# Oily and Polar Side by Side: A Nanobody Against the CARD14 PDZ Domain

How does a small protein hold a surface where oily side chains sit right beside polar and charged ones? Grease rewards a close, water-free fit, while polar groups left without partners are costly to bury. A binder here has to satisfy both.

The target is the PDZ domain of human CARD14, a scaffold protein in skin inflammatory signaling. The binder is a nanobody, a single antibody domain that makes most of its contacts through three loops, CDR1 to CDR3, carried on a framework. All structures and verdicts below are computed predictions; none has been measured.

Target sequence: QVTMLAFQGDALLEQISVIGGNLTGIFIHRVTPGSAADQMALRPGTQIVMVDYEASEPLFKAVLEDTTLEEAVGLLRRVDGFCCLSVKVNT

Starting nanobody: QVQLVESGGGLVQAGGSLRLSCAASGYGFRIQDAGWFRQAPGKEREGVAAMNVDTGRALYADSVKGRFTISRDKGKNTVYLQMDSLKPEDTATYYCAANSPDDETPGYAHWGQGTQVTVSS

Computed backbone of the complex, before any changes:
Amino acid sequence: QVTMLAFQGDALLEQISVIGGNLTGIFIHRVTPGSAADQMALRPGTQIVMVDYEASEPLFKAVLEDTTLEEAVGLLRRVDGFCCLSVKVNT
Amino acid sequence: QVQLVESGGGLVQAGGSLRLSCAASGYGFRIQDAGWFRQAPGKEREGVAAMNVDTGRALYADSVKGRFTISRDKGKNTVYLQMDSLKPEDTATYYCAANSPDDETPGYAHWGQGTQVTVSS
């Protein structure tokens, strides 16, 4: 099930690391304790399906379900401020 | 059962103001994290503002900074979005989303049904 959250994504790749790619999806590997990501309950194993970040004009939006890991890291590196993530929440 | 109910939407002229409210109900439910999102017809839902209700720390999308203000009334378990200097491109259905301390899953667990904001030129 997909849901969304919005938080302070400054230097997002200092807050989280990711694994996966190539049709397997992009999943959180580590979350920096005390970071905004941690406070929003992002945890290892959470799948990131989309990032929406207003870093420049036009609005940056990236779908990560079918990316390579290298592509996903490159896209997530651009996030530095208010961001919205769409994530899969397992029940 | 938790319900979030948005109110305060309507039709307003460009340059005008509206104040949206998001009231949470449900036994024992307290808003800890909240966000406002919007969706225009034919477009994807986007984040507008977010707040940690305990600290009062607020975040805004660049498109609304300086025009929109998120706030809260902890006693009423309610979060607000003050929208000033409205533009036609702000026209959308606005949604409130929230978590409580008891919601330990990623993402906002509770979503309202939305309130329509229409800004005419």

Numbering simply counts along each chain. In the starting model, binder Y108 in CDR3 lies along the target strand T3 to A6, bonding through its backbone to T3 and M4. Binder L59 in CDR2 rests against target F7, Q8 and F82. The framework helps too: E44 forms a salt bridge with target K61, and the backbones of D62 and S63 hydrogen-bond to target E54.

Each design below changes the parent sequence, meaning the best one so far.

## L59F + P106V

Can a flat ring at 59 and a branched chain at 106 improve the oily contacts? In the parent sequence, L59 (CDR2) touches target F7, Q8 and F82, and P106 (CDR3) touches target V89.

Predicted binding is weaker, so the parent sequence stays. The model offers no dependable placement for either new residue, so the contacts cannot say which change hurts.

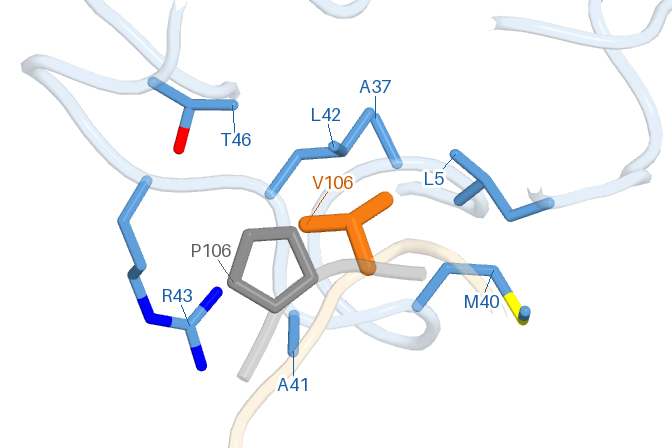
P106V laid onto the earlier pose, with the old side chain in gray, the new one in orange and target residues including M40, L42 and R43 in blue. Throughout, dashed lines are the polar contacts of just the one model drawn; the text counts only contacts that most of the models share.

## A50G + Y108L

How much do a small methyl and a large ring contribute? A50 (CDR2) sits against target A6. Y108 (CDR3) touches L5 and M40, and its side chain hydrogen-bonds to the backbone of A6, alongside its own backbone bonds to T3 and M4.

The modelled interaction gets weaker, and neither change is kept. No reliable pose emerges. Leucine has neither ring nor hydroxyl, which may be part of the cost, though A50G is not separated from it.

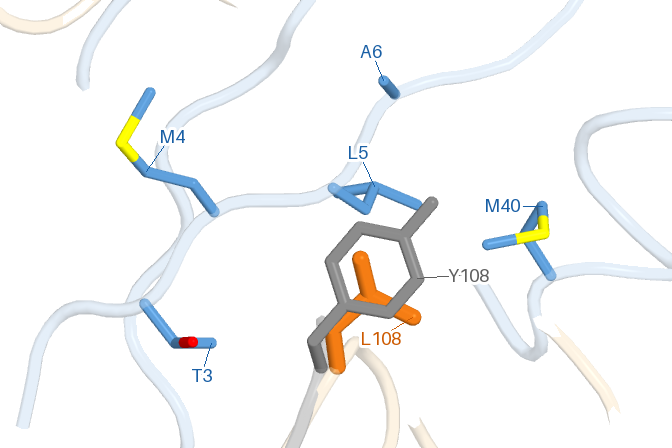
Y108L laid onto the earlier pose, near target T3, M4, L5, A6 and M40.

## L59M + G107L

Would a flexible methionine suit the spot where L59 meets target F7, Q8 and F82, while leucine fills out G107? That glycine, in CDR3, only grazes target T3, M4, L5 and M40.

The pair is computed to be unfavorable, and the parent sequence is unchanged. The new contacts are unresolved. Leucine puts bulk where glycine had no side chain, a possible source of crowding.

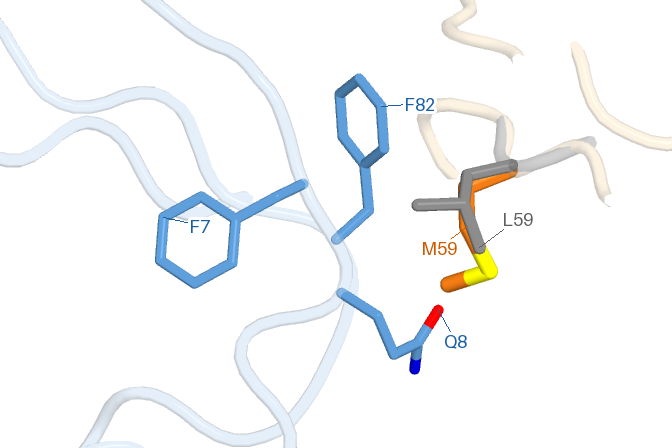
L59M laid onto the earlier pose, near target F7, Q8 and F82.

## P106Y + G107Q

What if two neighboring CDR3 residues both grow? P106 touches target V89, and G107 lies lightly along the strand at T3, M4 and L5, close to M40.

A predicted loss follows, and both changes are dropped. The model is unsure where the new side chains go. Added size in a tight stretch is a reasonable suspicion, but the two effects cannot be divided.

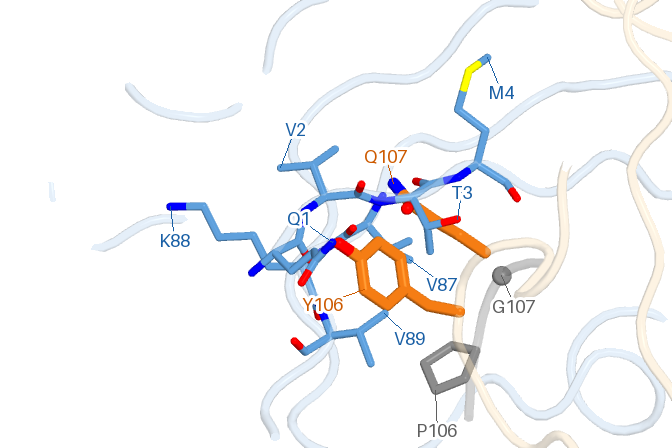
P106Y + G107Q laid onto the earlier pose, near target T3, M4, V87 and V89.

## D33N + P106S

Can two small polar residues serve here? D33 (CDR1) brings a negative charge up against target M40, and P106 (CDR3) still rests on target V89.

Predicted binding is far stronger, and both changes carry forward. N33 keeps the M40 contact without the charge. S106 now meets target L42 and T46, and its side chain hydrogen-bonds to T46 and to the backbone of R43. Serine's small hydroxyl probably allows bonds that proline's ring cannot make, though the gain belongs to the pair.

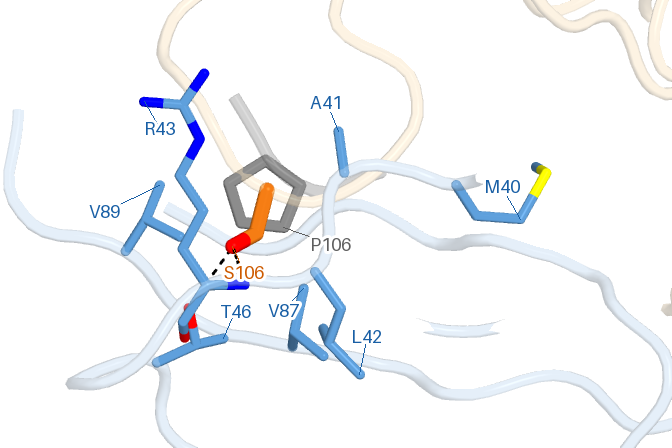
P106S near target M40, L42, R43, T46 and V89.

## L59Y + T105N

Does a larger aromatic at 59 work alongside an amide at 105? L59 (CDR2) covers target F7, Q8 and F82; T105 (CDR3) touches target V89.

The modelled interaction gets much stronger, and both changes join the parent sequence. Y59 keeps the old contacts and adds A36 and M40. N105 stays on V89, and its side chain hydrogen-bonds to the backbone of N90. Tyrosine's greater size likely explains its wider reach, but the share owed to each change is unknown.

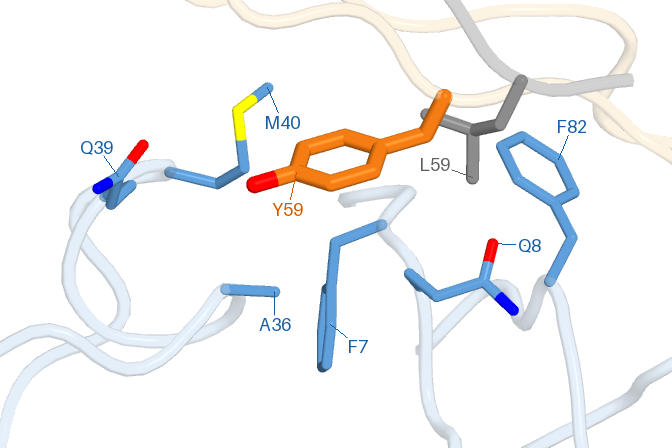
L59Y near target F7, Q8, A36, M40 and F82.

## N33L + S106N

Could CDR1 turn oily while 106 stays polar but grows? N33 touches target M40. S106 (CDR3) touches L42 and T46, with side-chain hydrogen bonds to T46 and the backbone of R43.

This design suffers a large predicted loss, so N33 and S106 remain. Its pose is not trustworthy enough to show new contacts. Asparagine is bulkier than serine and may not fit the same bonds, but N33L could equally be to blame.

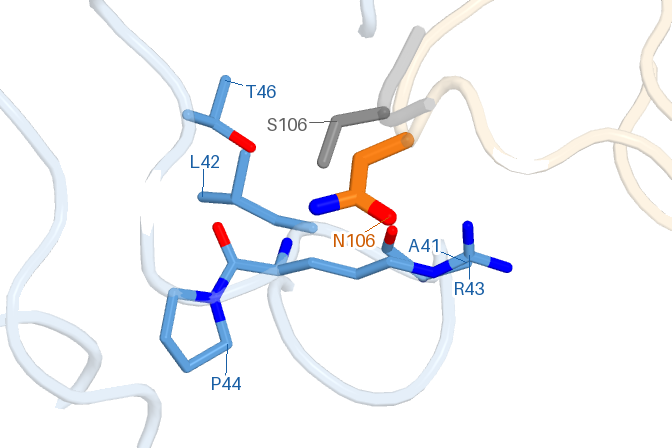
S106N laid onto the earlier pose, near target L42, R43, P44 and T46.

## N33D + A50L

What happens if the charge returns at 33 while 50 gains a bigger oily chain? N33 (CDR1) touches target M40, and A50 (CDR2) nestles against target A6 and F82.

Predicted binding is much weaker, and the parent sequence holds. The binder settles differently: D33 has only slight contact with F82, while L50 reaches M4, L5 and A6. More grease at 50 does not bring a better result; leucine's size may force the move, though D33 is a second suspect.

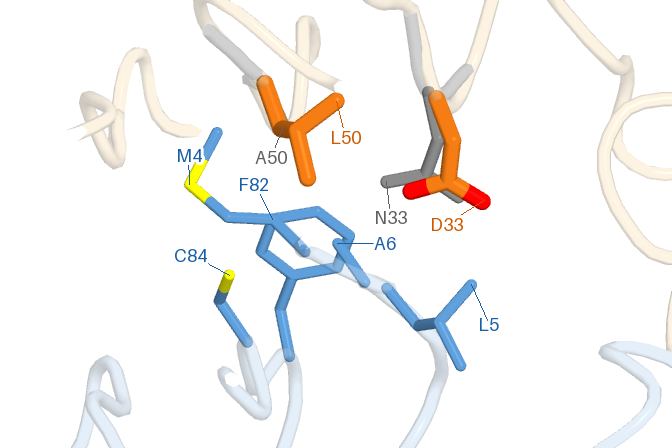
A50L + N33D, with the old binder laid onto the new pose, near target M4, L5, A6 and F82.

## N52D + N105I

Can two amides be replaced, one by an acid and one by an oily chain? The N52 side chain (CDR2) hydrogen-bonds to the backbone of target Q39. N105 (CDR3) touches V89 and bonds through its side chain to the backbone of N90.

The combination is computed to be strongly unfavorable and goes no further. No new contacts can be read with confidence. Isoleucine has no polar group to replace the bond to N90, a likely handicap, while the effect of N52D stays hidden.

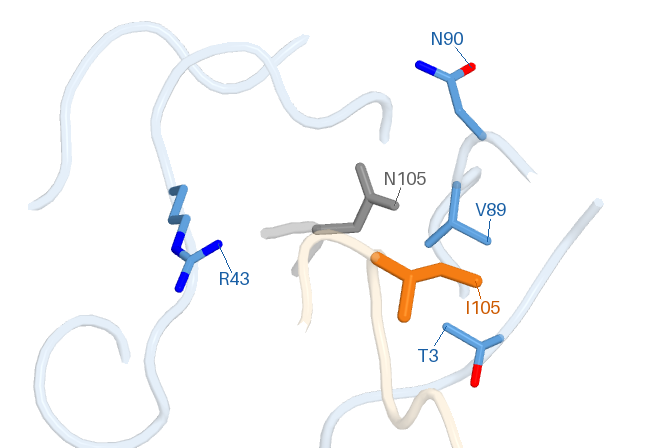
N105I laid onto the earlier pose, near target T3, R43, V89 and N90.

## N105F + G107R

Would an aromatic at 105 and a long, charged chain at 107 find new partners? N105 holds V89 and the backbone of N90; G107, also in CDR3, skims target T3, M4, L5 and V87.

Instead there is a large predicted loss, and the parent sequence stays put. The model cannot place either side chain securely. Arginine brings both bulk and charge to a mostly oily stretch, which plausibly hurts, but N105F may matter as much.

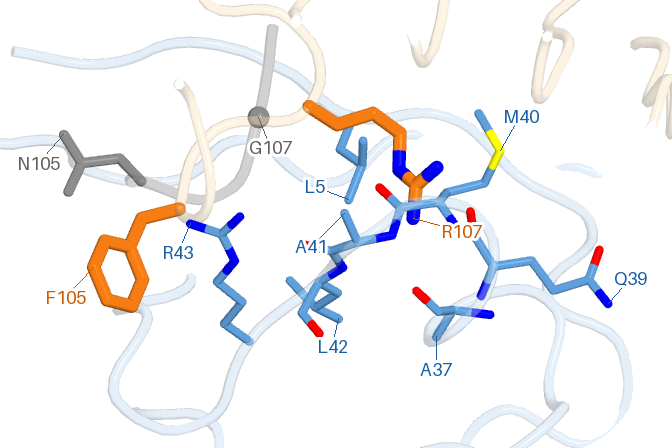
N105F + G107R laid onto the earlier pose, near target L5, Q39, M40 and R43.

## N33L + Y108H

Is leucine at 33 better served by a different partner, a smaller and more polar ring at 108? N33 (CDR1) touches target M40. Y108 (CDR3) covers M4 and L5, its side chain bonds to the backbone of A6, and its backbone bonds to T3 and M4.

The modelled interaction gets far weaker, and both changes are set aside. Contacts are again unresolved. Histidine is more polar than tyrosine's ring, perhaps a poor match for M4 and L5; N33L remains unseparated.

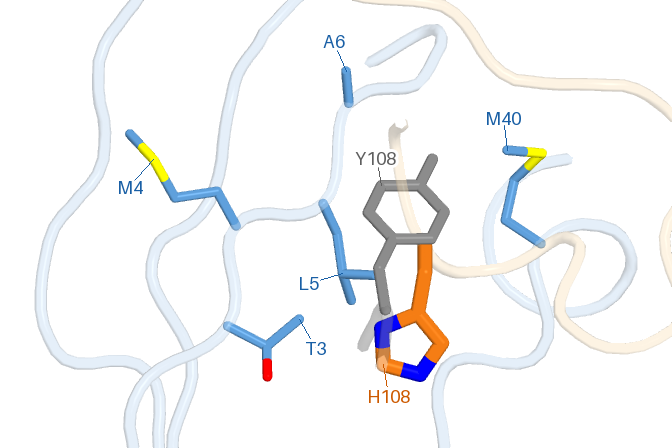
Y108H near target T3, M4, L5, A6 and M40.

## N33V + G107M

Can two oily residues gain ground together? N33 (CDR1) sits on target M40, and G107 (CDR3) makes only light contact with T3, M4, L5 and V87.

Predicted binding falls sharply, so neither change is adopted. The pose differs, with V33 against Q8 and F82, and M107 against F7, L12, Q15, A36, A37 and M40. Those are plentiful contacts, yet the design does worse. A long side chain at 107 may displace the binder from its earlier fit.

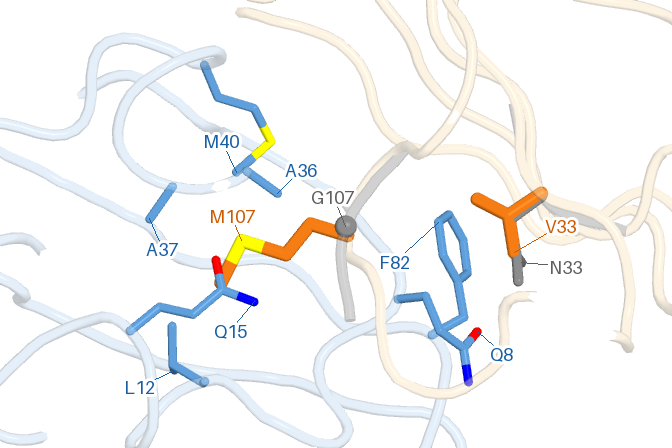
G107M + N33V, with the old binder laid onto the new pose, near target Q8, L12, A36, M40 and F82.

## R57L + Y108F

What if a charge leaves CDR2 and a hydroxyl leaves CDR3? R57 only brushes target Q39. Y108 touches M4 and L5, with a side-chain bond to the backbone of A6 and backbone bonds to T3 and M4.

Here there is a predicted gain, a clear one, and both changes enter the parent sequence. L57 lies against Q39. F108 gives up the A6 bond but keeps both backbone bonds, and it now touches L5 and M40. Phenylalanine probably suits these oily neighbors with no hydroxyl to bury, though R57L shares in the result.

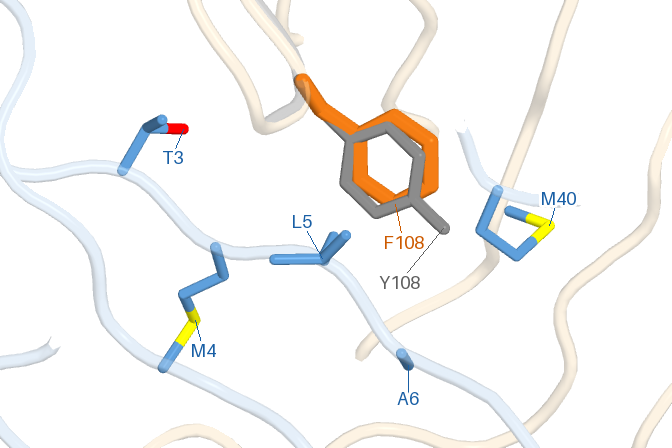
Y108F near target T3, M4, L5, A6 and M40.

## Y59R + E104S

Can a long charged chain stand in for the tyrosine, with serine at 104? Y59 (CDR2) spans target F7, Q8, A36, M40 and F82. E104 (CDR3) hydrogen-bonds to R43 through its backbone.

The change is computed to be highly unfavorable, and the parent sequence is retained. R59 keeps only Q8 and F82, S104 has no lasting contact, and N52, T55 and L57 all lose their hold on Q39. A positive charge is likely a poor fit among oily side chains, but E104S may add to the damage.

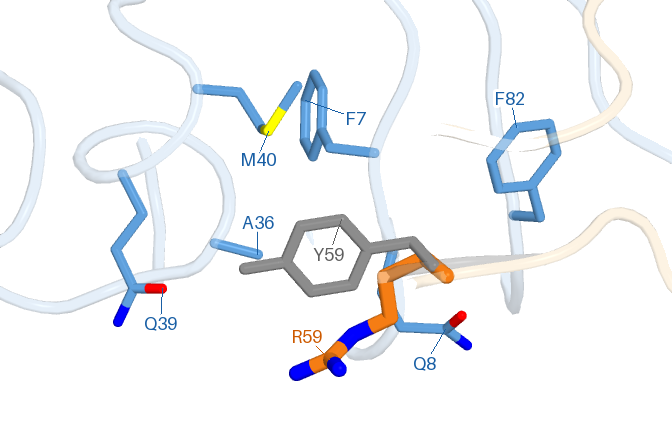
Y59R near target F7, Q8, A36, M40 and F82.

## D103A + S106G

How much can two CDR3 side chains be trimmed? D103 hydrogen-bonds to target R43 through its backbone. S106 touches L42 and T46, and its side chain bonds to T46 and the backbone of R43.

Predicted binding is weaker, and both originals stay. A103 scarcely meets R43. G106 makes a backbone-to-backbone bond with A41, and A50 gains contact with M40. Glycine has no hydroxyl to make serine's bonds, the likeliest cost, with D103A a possible contributor.

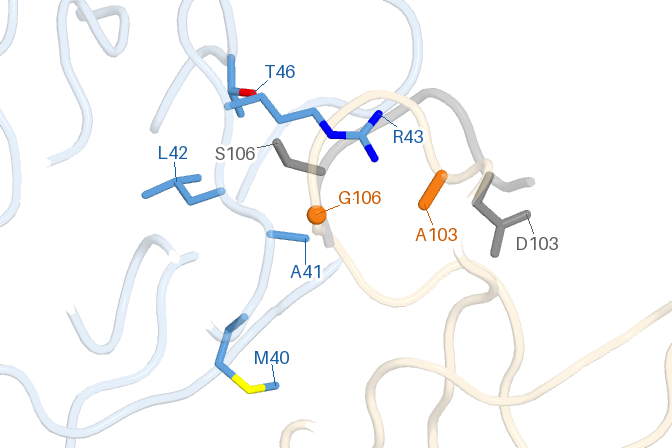
S106G + D103A near target M40, A41, L42, R43 and T46.

## D103W + G107V

Does CDR3 have room for a large ring at 103 and a branched chain at 107? The backbone of D103 bonds to R43, and G107 lightly meets T3, M4, L5 and V87.

The result is a large predicted loss, leaving the parent sequence as it was. The pose shifts: W103 finds no stable partner, V107 just reaches target D52, and S106 loses L42 and its bond to the backbone of R43. Added bulk probably disturbs the loop, from either position or both.

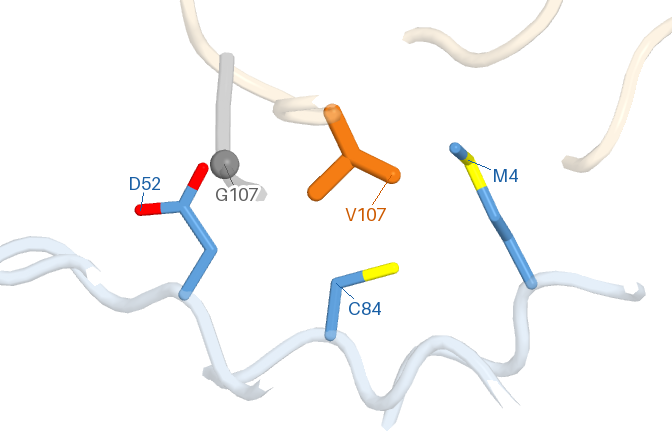
G107V, with the old binder laid onto the new pose, near target M4, D52 and C84.

## Y59L + N105V

Can oily, non-aromatic side chains do the work of Y59 and N105? Y59 (CDR2) covers F7, Q8, A36, M40 and F82; N105 (CDR3) pairs contact with V89 and a side-chain bond to the backbone of N90.

The modelled interaction gets much weaker, and the pair is not kept. L59 loses A36 and M40, V105 keeps V89 but not the N90 bond, and the contacts of N52, T55 and L57 with Q39 disappear. Leucine's smaller size fits the narrower coverage, though N105V is also involved.

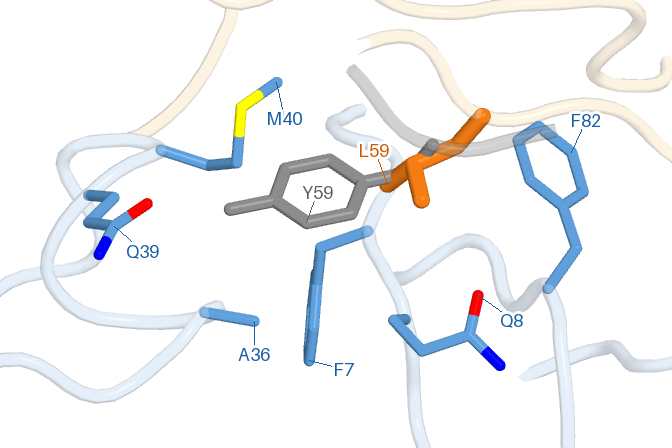
Y59L near target F7, Q8, A36, M40 and F82.

## D103F + F108K

Could an aromatic at 103 make up for a charged chain at 108? D103 bonds to R43 through its backbone. F108, also in CDR3, touches L5 and M40 while its backbone bonds to T3 and M4.

Predicted binding is far weaker, and both changes are left out. No secure pose appears. Lysine's charge is probably unwelcome beside L5 and M40, but D103F cannot be cleared.

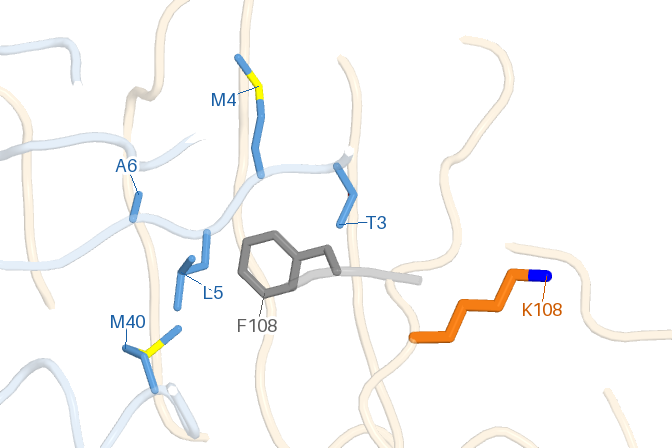
F108K laid onto the earlier pose, near target T3, M4, L5, A6 and M40.

## The sequence that remains

The best design overall is the one reached with R57L + Y108F. It also carries D33N, P106S, L59Y and T105N, and its predicted binding is far stronger than the starting nanobody's.

Final sequence: QVQLVESGGGLVQAGGSLRLSCAASGYGFRIQNAGWFRQAPGKEREGVAAMNVDTGLAYYADSVKGRFTISRDKGKNTVYLQMDSLKPEDTATYYCAANSPDDENSGFAHWGQGTQVTVSS

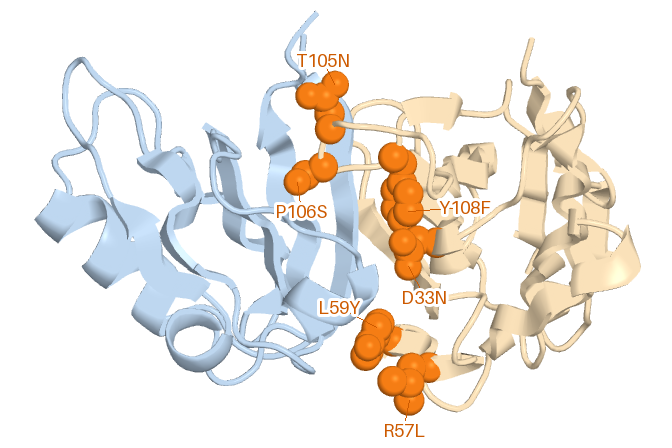
The whole final complex, with the target in pale blue, the binder in pale orange and the side chains that differ from the start as orange spheres.

## What this target wants from a binder

The predictions favor an oily core with precise polar contacts around it. Since every design pairs two changes, each lesson about a single position is provisional.

Against target F7, A36, M40 and F82, position 59 favors tyrosine. Leucine covers less and arginine fares poorly; phenylalanine and methionine also lost, but only in the earliest background. Along the T3 to A6 strand, position 108 favors an aromatic, with phenylalanine in the best design, while leucine, histidine and lysine all accompany losses. Alanine at 50 does better than glycine or leucine, so a small side chain seems to fit there.

Near R43, T46 and N90, side-chain hydrogen bonds matter. Position 106 favors serine, small and polar, and position 105 favors asparagine over the oily residues tried. Near Q39, N52 and T55 supply hydrogen bonds and L57 adds contact. At 33, asparagine meets M40 without a charge, and leucine, valine and a return to aspartate all coincide with large losses.

Avoid side chains at 107: every replacement for glycine appears in a weaker design. Treat D103 and E104 with care as well, since their backbones meet R43 and no substitution there has helped. Above all, don't judge by the amount of contact alone. N33V + G107M touches plenty of the target and is still predicted to bind far less well.